A loop-borne tryptophan stood out among the hydrophobic and basic side chains of this site on the CRAL-TRIO domain of human SEC14-like protein 5.

Target: PPALLEEFYAGGWHYQDIDGRPLYILRLGQMDTKGLMKAVGEEALLRHVLSVNEEGQKRCEGSTRQLGRPISSWTCLLDLEGLNMRHLWRPGVKALLRMIEVVEDNYPETLGRLLIVRAPRVFPVLWTLISPFINENTRRKFLIYSGSNYQGPGGLVDYLDREVIPDFLGGESVCNV

Starting three-helix minibinder: MAVFSAEEYEEFDEELRRILRELLDEAEAEGDDDDDVKDFKELFEENESNEDSVRDILMRWLQ

All structures and outcomes were computed, reflecting how a model rated each variant's interface, and none was measured. Edits refer to the binder, while residues numbered above 63 belong to the target. Each variant was built on the best design so far, the parent sequence.

The first variant, p.Ala2Gln + p.Leu24Met + p.Leu58Met + p.Leu62Ile, altered two helix 3 leucines: Leu58 lay against target Val125, Thr128 and Leu129, and Leu62 against Val93 and Leu129. It roughly matched the parent sequence in silico and was not kept. Met58 retained Val125 and Leu129, and Ile62 also reached Arg90, suggesting tolerance for similar hydrophobic side chains.

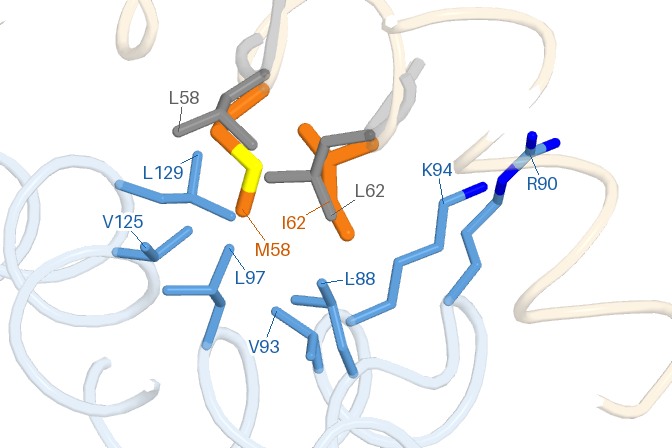
Edits p.Leu62Ile + p.Leu58Met, with old side chains gray, new ones orange, and target residues including Val93, Val125 and Leu129 blue. Each close-up shows one of several predicted models, with close polar atoms joined by dashes; the text follows the consensus of the predictions, so the two can differ.

In p.Asp25Glu + p.Asp36Tyr + p.Asn47Ser + p.Ile57Leu, only Asp36 of helix 2 had steady partners, target Lys34 and Trp89. The variant outperformed in silico and became the parent sequence. Tyr36 gave up the salt bridge and hydrogen bond to rest against Met85 and Arg86. Covering the methionine plausibly helped, although no edit was isolated.

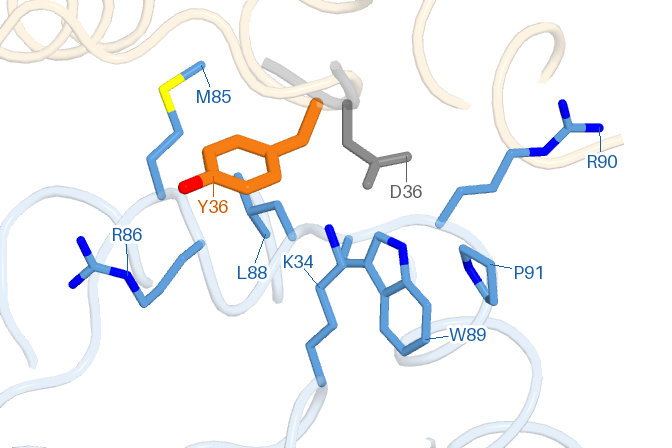
Edit p.Asp36Tyr with target Lys34, Met85, Arg86 and Trp89.

Next, p.Ala6Phe + p.Tyr36Gln replaced that tyrosine and a helix 1 alanine touching Trp127, Arg139 and Phe142. The prediction hardly moved, so the parent sequence stayed. Phe6 met Trp127 and Ile144, while Gln36 kept both of the tyrosine's partners and hydrogen-bonded to the Met85 backbone. A ring at 36 therefore seemed dispensable.

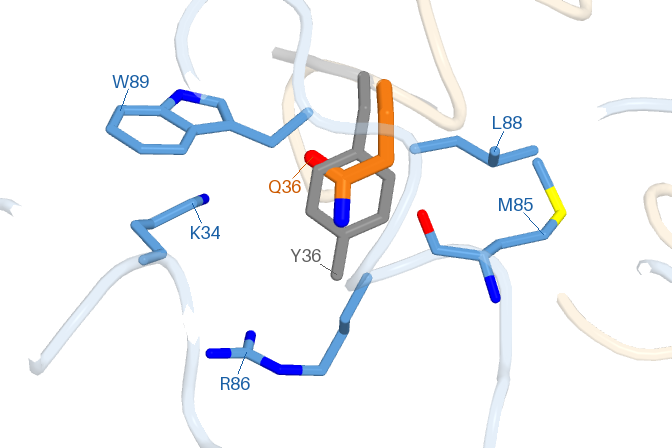
Edit p.Tyr36Gln with target Met85 and Arg86.

The pair p.Phe4Met + p.Tyr36Phe removed the hydroxyl of Tyr36 and changed Phe4, whose backbone bonded to that of Ile144. It performed about equally in silico and was set aside. Met4 preserved the backbone bond and Phe36 contacted Met85 and Leu88, implying little need for the hydroxyl.

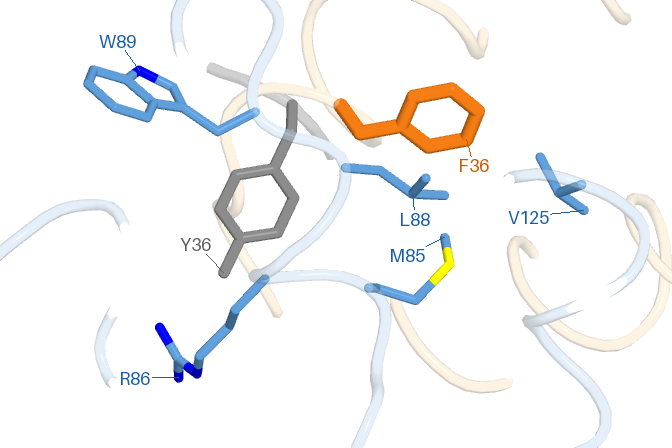
Edit p.Tyr36Phe with target Met85, Arg86 and Leu88.

Variant p.Ala6Trp + p.Leu20Val + p.Val37Met + p.Trp61Tyr changed Ala6, two marginal contacts, and Trp61 of helix 3, which leaned on Arg90 and Leu129. It underperformed in silico. Trp6 touched only Trp127, and Tyr61 hydrogen-bonded to the Leu88 and Arg90 backbones but lost Leu129. The polar bonds may not have repaid the lost packing.

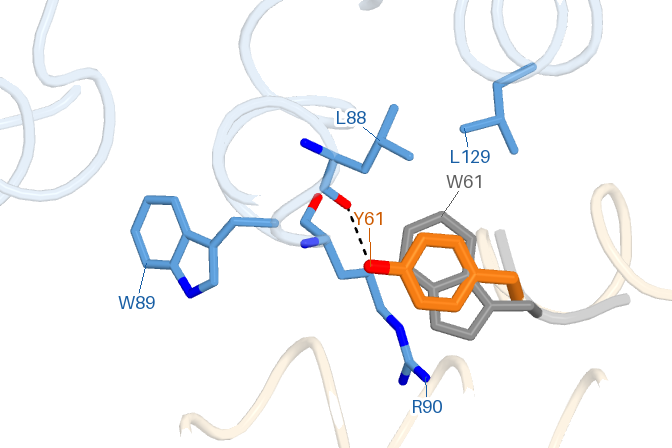
Edit p.Trp61Tyr with target Leu88, Arg90 and Leu129.

Before p.Val3Met + p.Glu11Val + p.Leu23Ile + p.Leu58Tyr, Val3 touched Leu143 and Tyr145, Glu11 touched Pro124, Leu23 touched Val122, and Leu58 spanned Val125, Thr128 and Leu129. The variant underperformed by a wide margin in silico. Met3 and Val11 kept their partners, but Ile23 moved to Met85 and Tyr58 held only Leu129. Poor shape matching at those two positions was a likely cause.

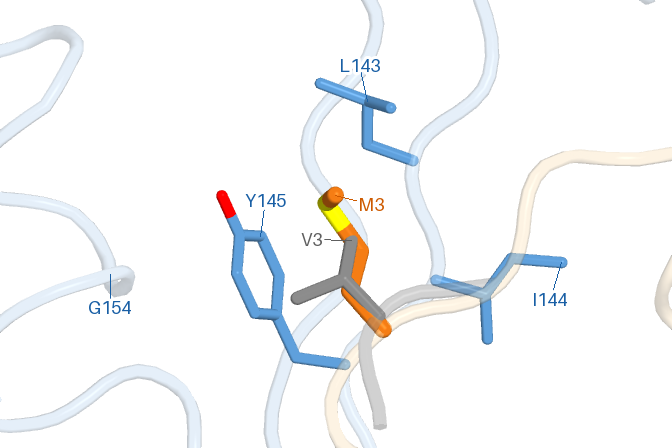
Edit p.Val3Met with target Leu143 and Tyr145.

The set p.Tyr9Ile + p.Leu58Val + p.Met59Ser + p.Trp61Phe shrank Tyr9, which lay among Phe123, Pro124, Trp127 and Ile144, along with helix 3 residues around Leu129. It probably underperformed in silico. The binder shifted, placing Ile9 against Trp127 and Thr128, while Val58 traded Val125 for Phe133. The smaller side chains may have filled the surface less well.

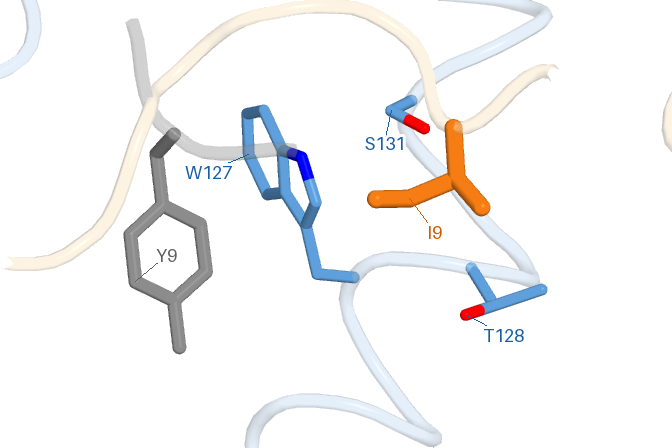
Edit p.Tyr9Ile with target Trp127, Thr128 and Ser131, the old binder overlaid on the new pose.

With p.Val3Asn + p.Phe4Met + p.Tyr36Asp + p.Arg55Met, the edits fell on the N-terminal contacts with Leu143 to Tyr145, on Tyr36 beside Met85, and on Arg55 beside Thr128. This variant underperformed in silico. In an altered pose, positions 3 and 4 disengaged, Met55 kept Thr128, and Asp36 returned to target Lys34 and Trp89. The salt bridge appeared a poor exchange for covering Met85.

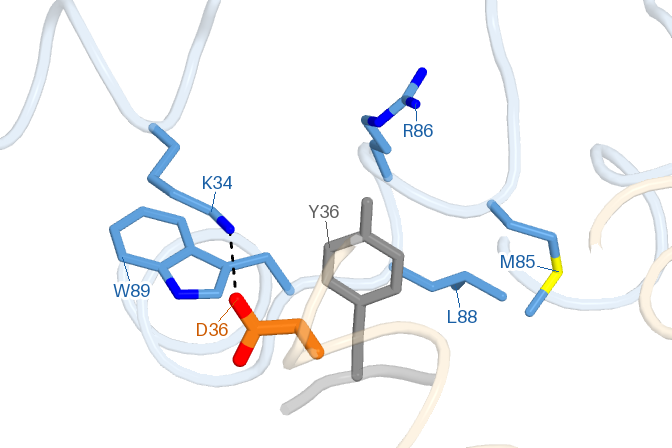
Edit p.Tyr36Asp with target Lys34, Met85 and Trp89.

Variant p.Val3Met + p.Tyr9Leu replaced the valine on Leu143 and Tyr145 and the tyrosine beside Trp127. It outperformed in silico, and both edits were carried forward. Neither new residue touched the target steadily, and the backbone pairing with Ile144 and Ser146 disappeared. The contacts did not explain the gain, but suggested that the N-terminal attachment was unnecessary.

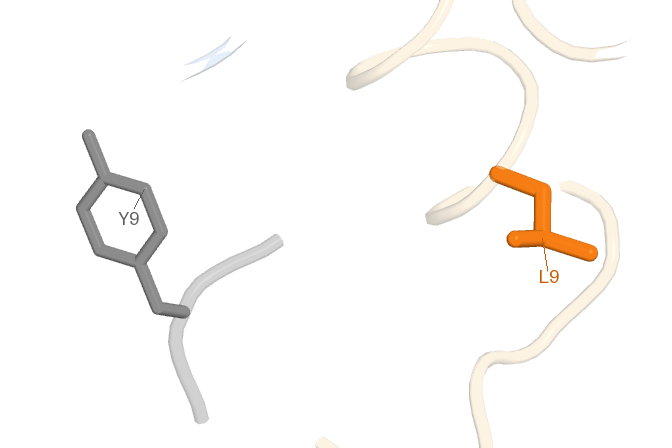
Edit p.Tyr9Leu, the old binder overlaid on the new pose, with no target residue near enough to draw.

Then p.Leu9Tyr + p.Leu23Gly + p.Arg55Lys + p.Met59Gln reverted the disengaged Leu9 and changed the residues resting on Val122, Thr128 and Leu129, respectively. In silico it underperformed severely. Tyr9 found Thr128, but Gly23 merely grazed Met85, and Lys55 and Gln59 had no lasting partners. Glycine probably both removed packing and weakened helix 1, though the other edits could have contributed.

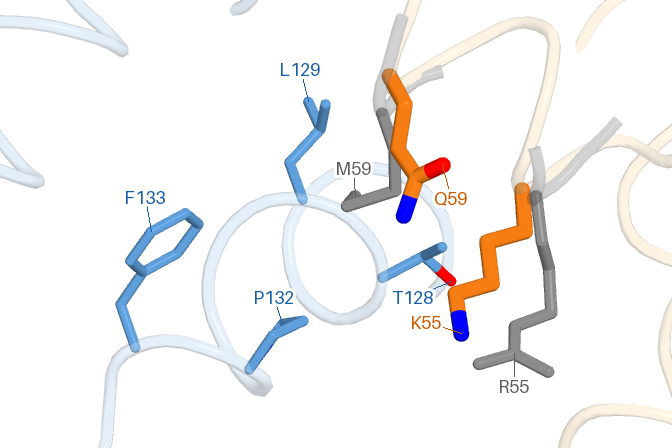
Edits p.Met59Gln + p.Arg55Lys with target Thr128, Leu129 and Pro132.

In p.Phe12Tyr + p.Asp34Gly + p.Tyr36Asp + p.Arg55Glu, Phe12 had touched Pro124, binder Asp34 had paired with target Lys34, Tyr36 had covered Met85, Arg86 and Trp89, and Arg55 had met Thr128. The combination underperformed in silico. Tyr12 and Glu55 contacted Thr128, but Gly34 lost the salt bridge and Asp36 kept only Trp89, two losses that plausibly accounted for the decline.

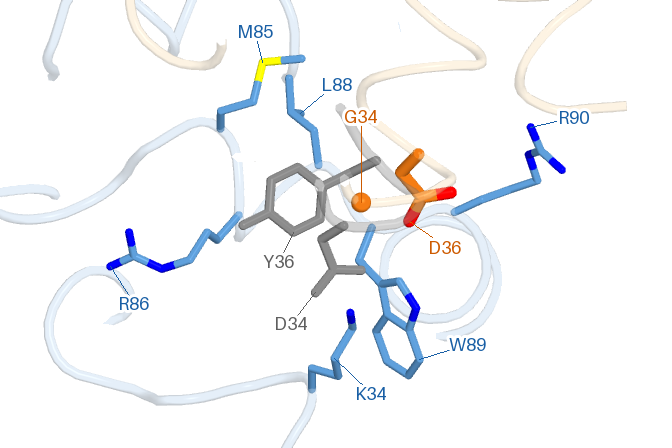
Edits p.Tyr36Asp + p.Asp34Gly with target Lys34, Met85 and Trp89.

Variant p.Phe12Lys + p.Glu26Asp + p.Phe40Leu + p.Met59His altered Phe12 on Pro124, Glu26 on Arg121, Phe40 on Met85 and Leu88, and Met59 on Leu129. It came out about level in silico and was not adopted. The binder repositioned, with Lys12 and His59 disengaged and Leu40 only brushing Met85. Asp26 preserved the salt bridge, which perhaps cushioned those losses.

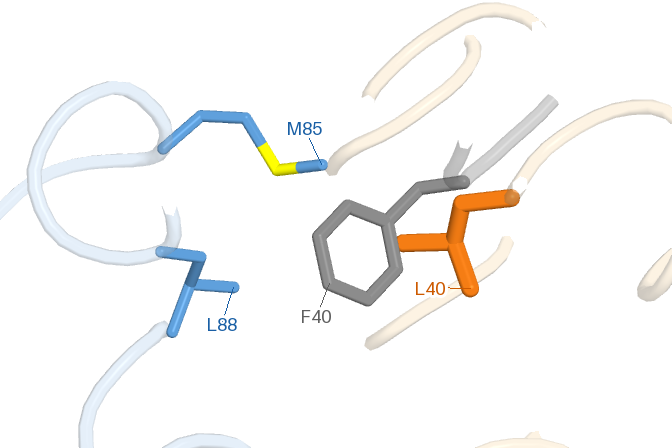
Edit p.Phe40Leu with target Met85 and Leu88.

Of the residues changed by p.Glu28Asp + p.Tyr36Glu + p.Leu43Ile + p.Met59His, only Tyr36, around Met85, and Met59, on Leu129, had engaged the target. The result underperformed in silico. His59 bonded to the Thr128 backbone. Glu36 left Met85 and paired with target Lys34, while binder Asp34 lost that pairing, so the new acid seemed only to displace an existing one.

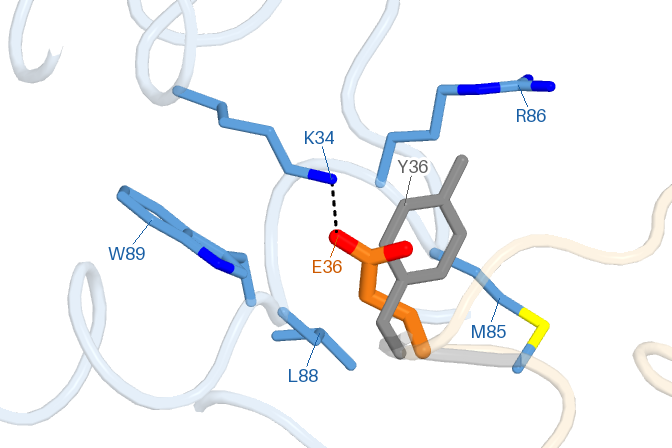
Edit p.Tyr36Glu with target Lys34, Arg86 and Trp89.

The edits p.Ala2Lys + p.Asp33Glu involved loop residues without steady target partners. This variant underperformed in silico. Neither replacement engaged the target, and the contacts offered no clear explanation.

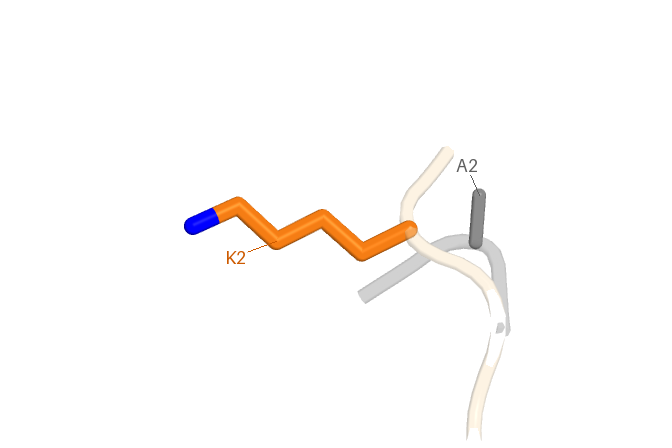
Edit p.Ala2Lys, with no target residue near enough to draw.

In p.Ile19Asp + p.Met59His, the helix 1 isoleucine had rested on Arg121 and Pro124, and the methionine on Leu129. The pair underperformed heavily in silico. Asp19 kept Arg121 but lost Pro124, and His59 again bonded to Thr128. Since His59 had also appeared in a neutral variant, the likelier cause was a charge placed in a hydrophobic contact.

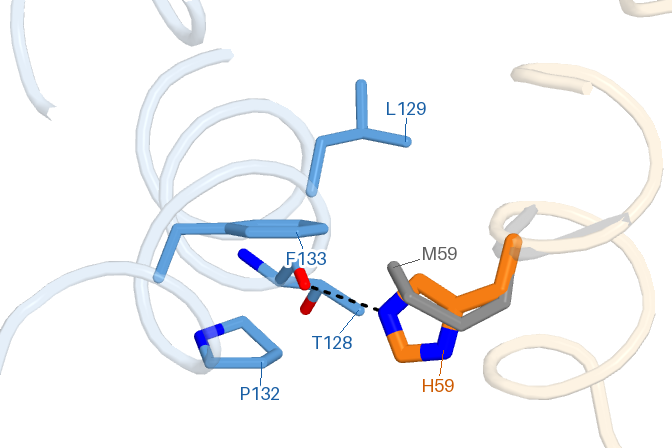
Edit p.Met59His with target Thr128, Leu129 and Pro132.

Variant p.Leu23Asp + p.Leu24Tyr + p.Phe40Val + p.Leu62Asp involved every helix: Leu23 on Val122, Leu24 and Phe40 on Met85, and Leu62 on Val93, Leu97 and Leu129. It greatly underperformed in silico. The model could not place the binder reliably, so new contacts were unknown. Burying carboxylates against nonpolar residues would be expected to oppose binding.

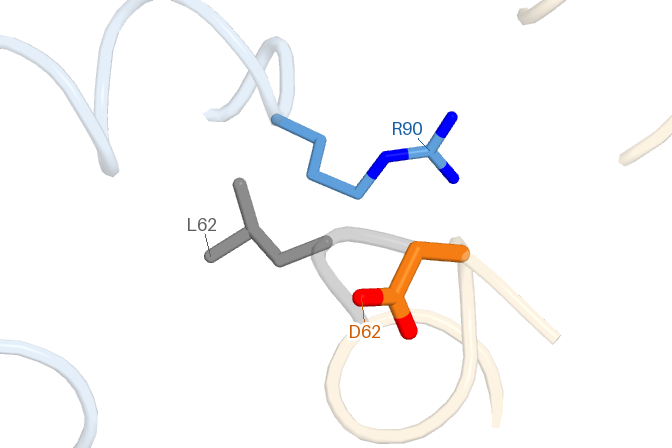
Edit p.Leu62Asp with target Arg90, the old binder overlaid on the new pose.

The set p.Glu14Arg + p.Glu46Arg + p.Arg55Ile + p.Met59His changed two glutamates lacking steady partners, Arg55 on Thr128, and Met59 on Leu129. It outperformed the parent sequence in silico and replaced it. Ile55 kept Thr128, while His59 bonded to that residue's backbone and nestled against Thr128 and Pro132. A closer helix 3 fit or a less negative binder may have helped; given its mixed history, His59 alone could not take the credit.

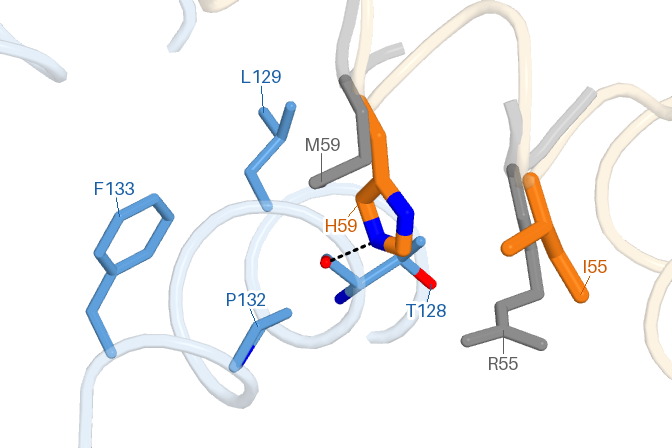
Edits p.Met59His + p.Arg55Ile with target Thr128, Leu129 and Pro132.

That variant was the best overall and far outperformed the starting design in silico, with a confidently predicted interface. It carried p.Val3Met + p.Tyr9Leu + p.Glu14Arg + p.Asp25Glu + p.Asp36Tyr + p.Glu46Arg + p.Asn47Ser + p.Arg55Ile + p.Ile57Leu + p.Met59His.

Final sequence: MAMFSAEELEEFDRELRRILRELLEEAEAEGDDDDYVKDFKELFERSESNEDSVIDLLHRWLQ

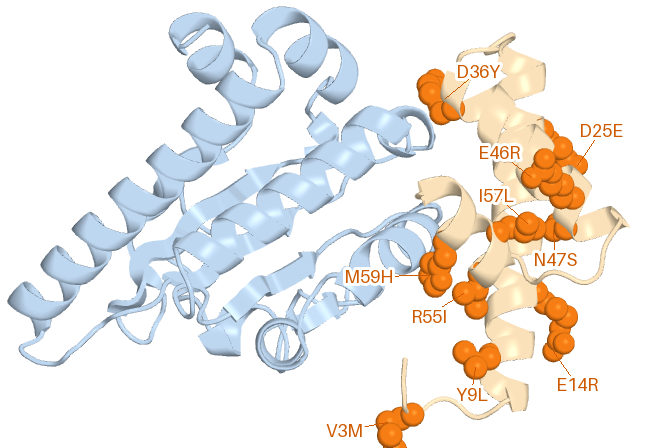
The final complex, with the target pale blue, the binder pale orange, and side chains differing from the start as orange spheres.

Although edits always came in groups, the predictions favored a hydrophobic center: binder Leu16, Ile19, Leu20 and Leu23 over target Val122, Pro124 and Val125, and binder Leu58, Trp61 and Leu62 around target Leu129. They also favored an uncharged residue at 36 joining Leu24 and Phe40 on target Met85, and Ile55 together with His59 beside target Thr128. Acids suited the rim, where binder Glu22 and Glu26 paired with target Arg121, Asp34 with target Lys34, and Asp39 with target Arg90. The choices to avoid were those found in disfavored variants: acids at 19, 36 or 62, replacements for Leu23, tyrosine at 58, and smaller rings at 61.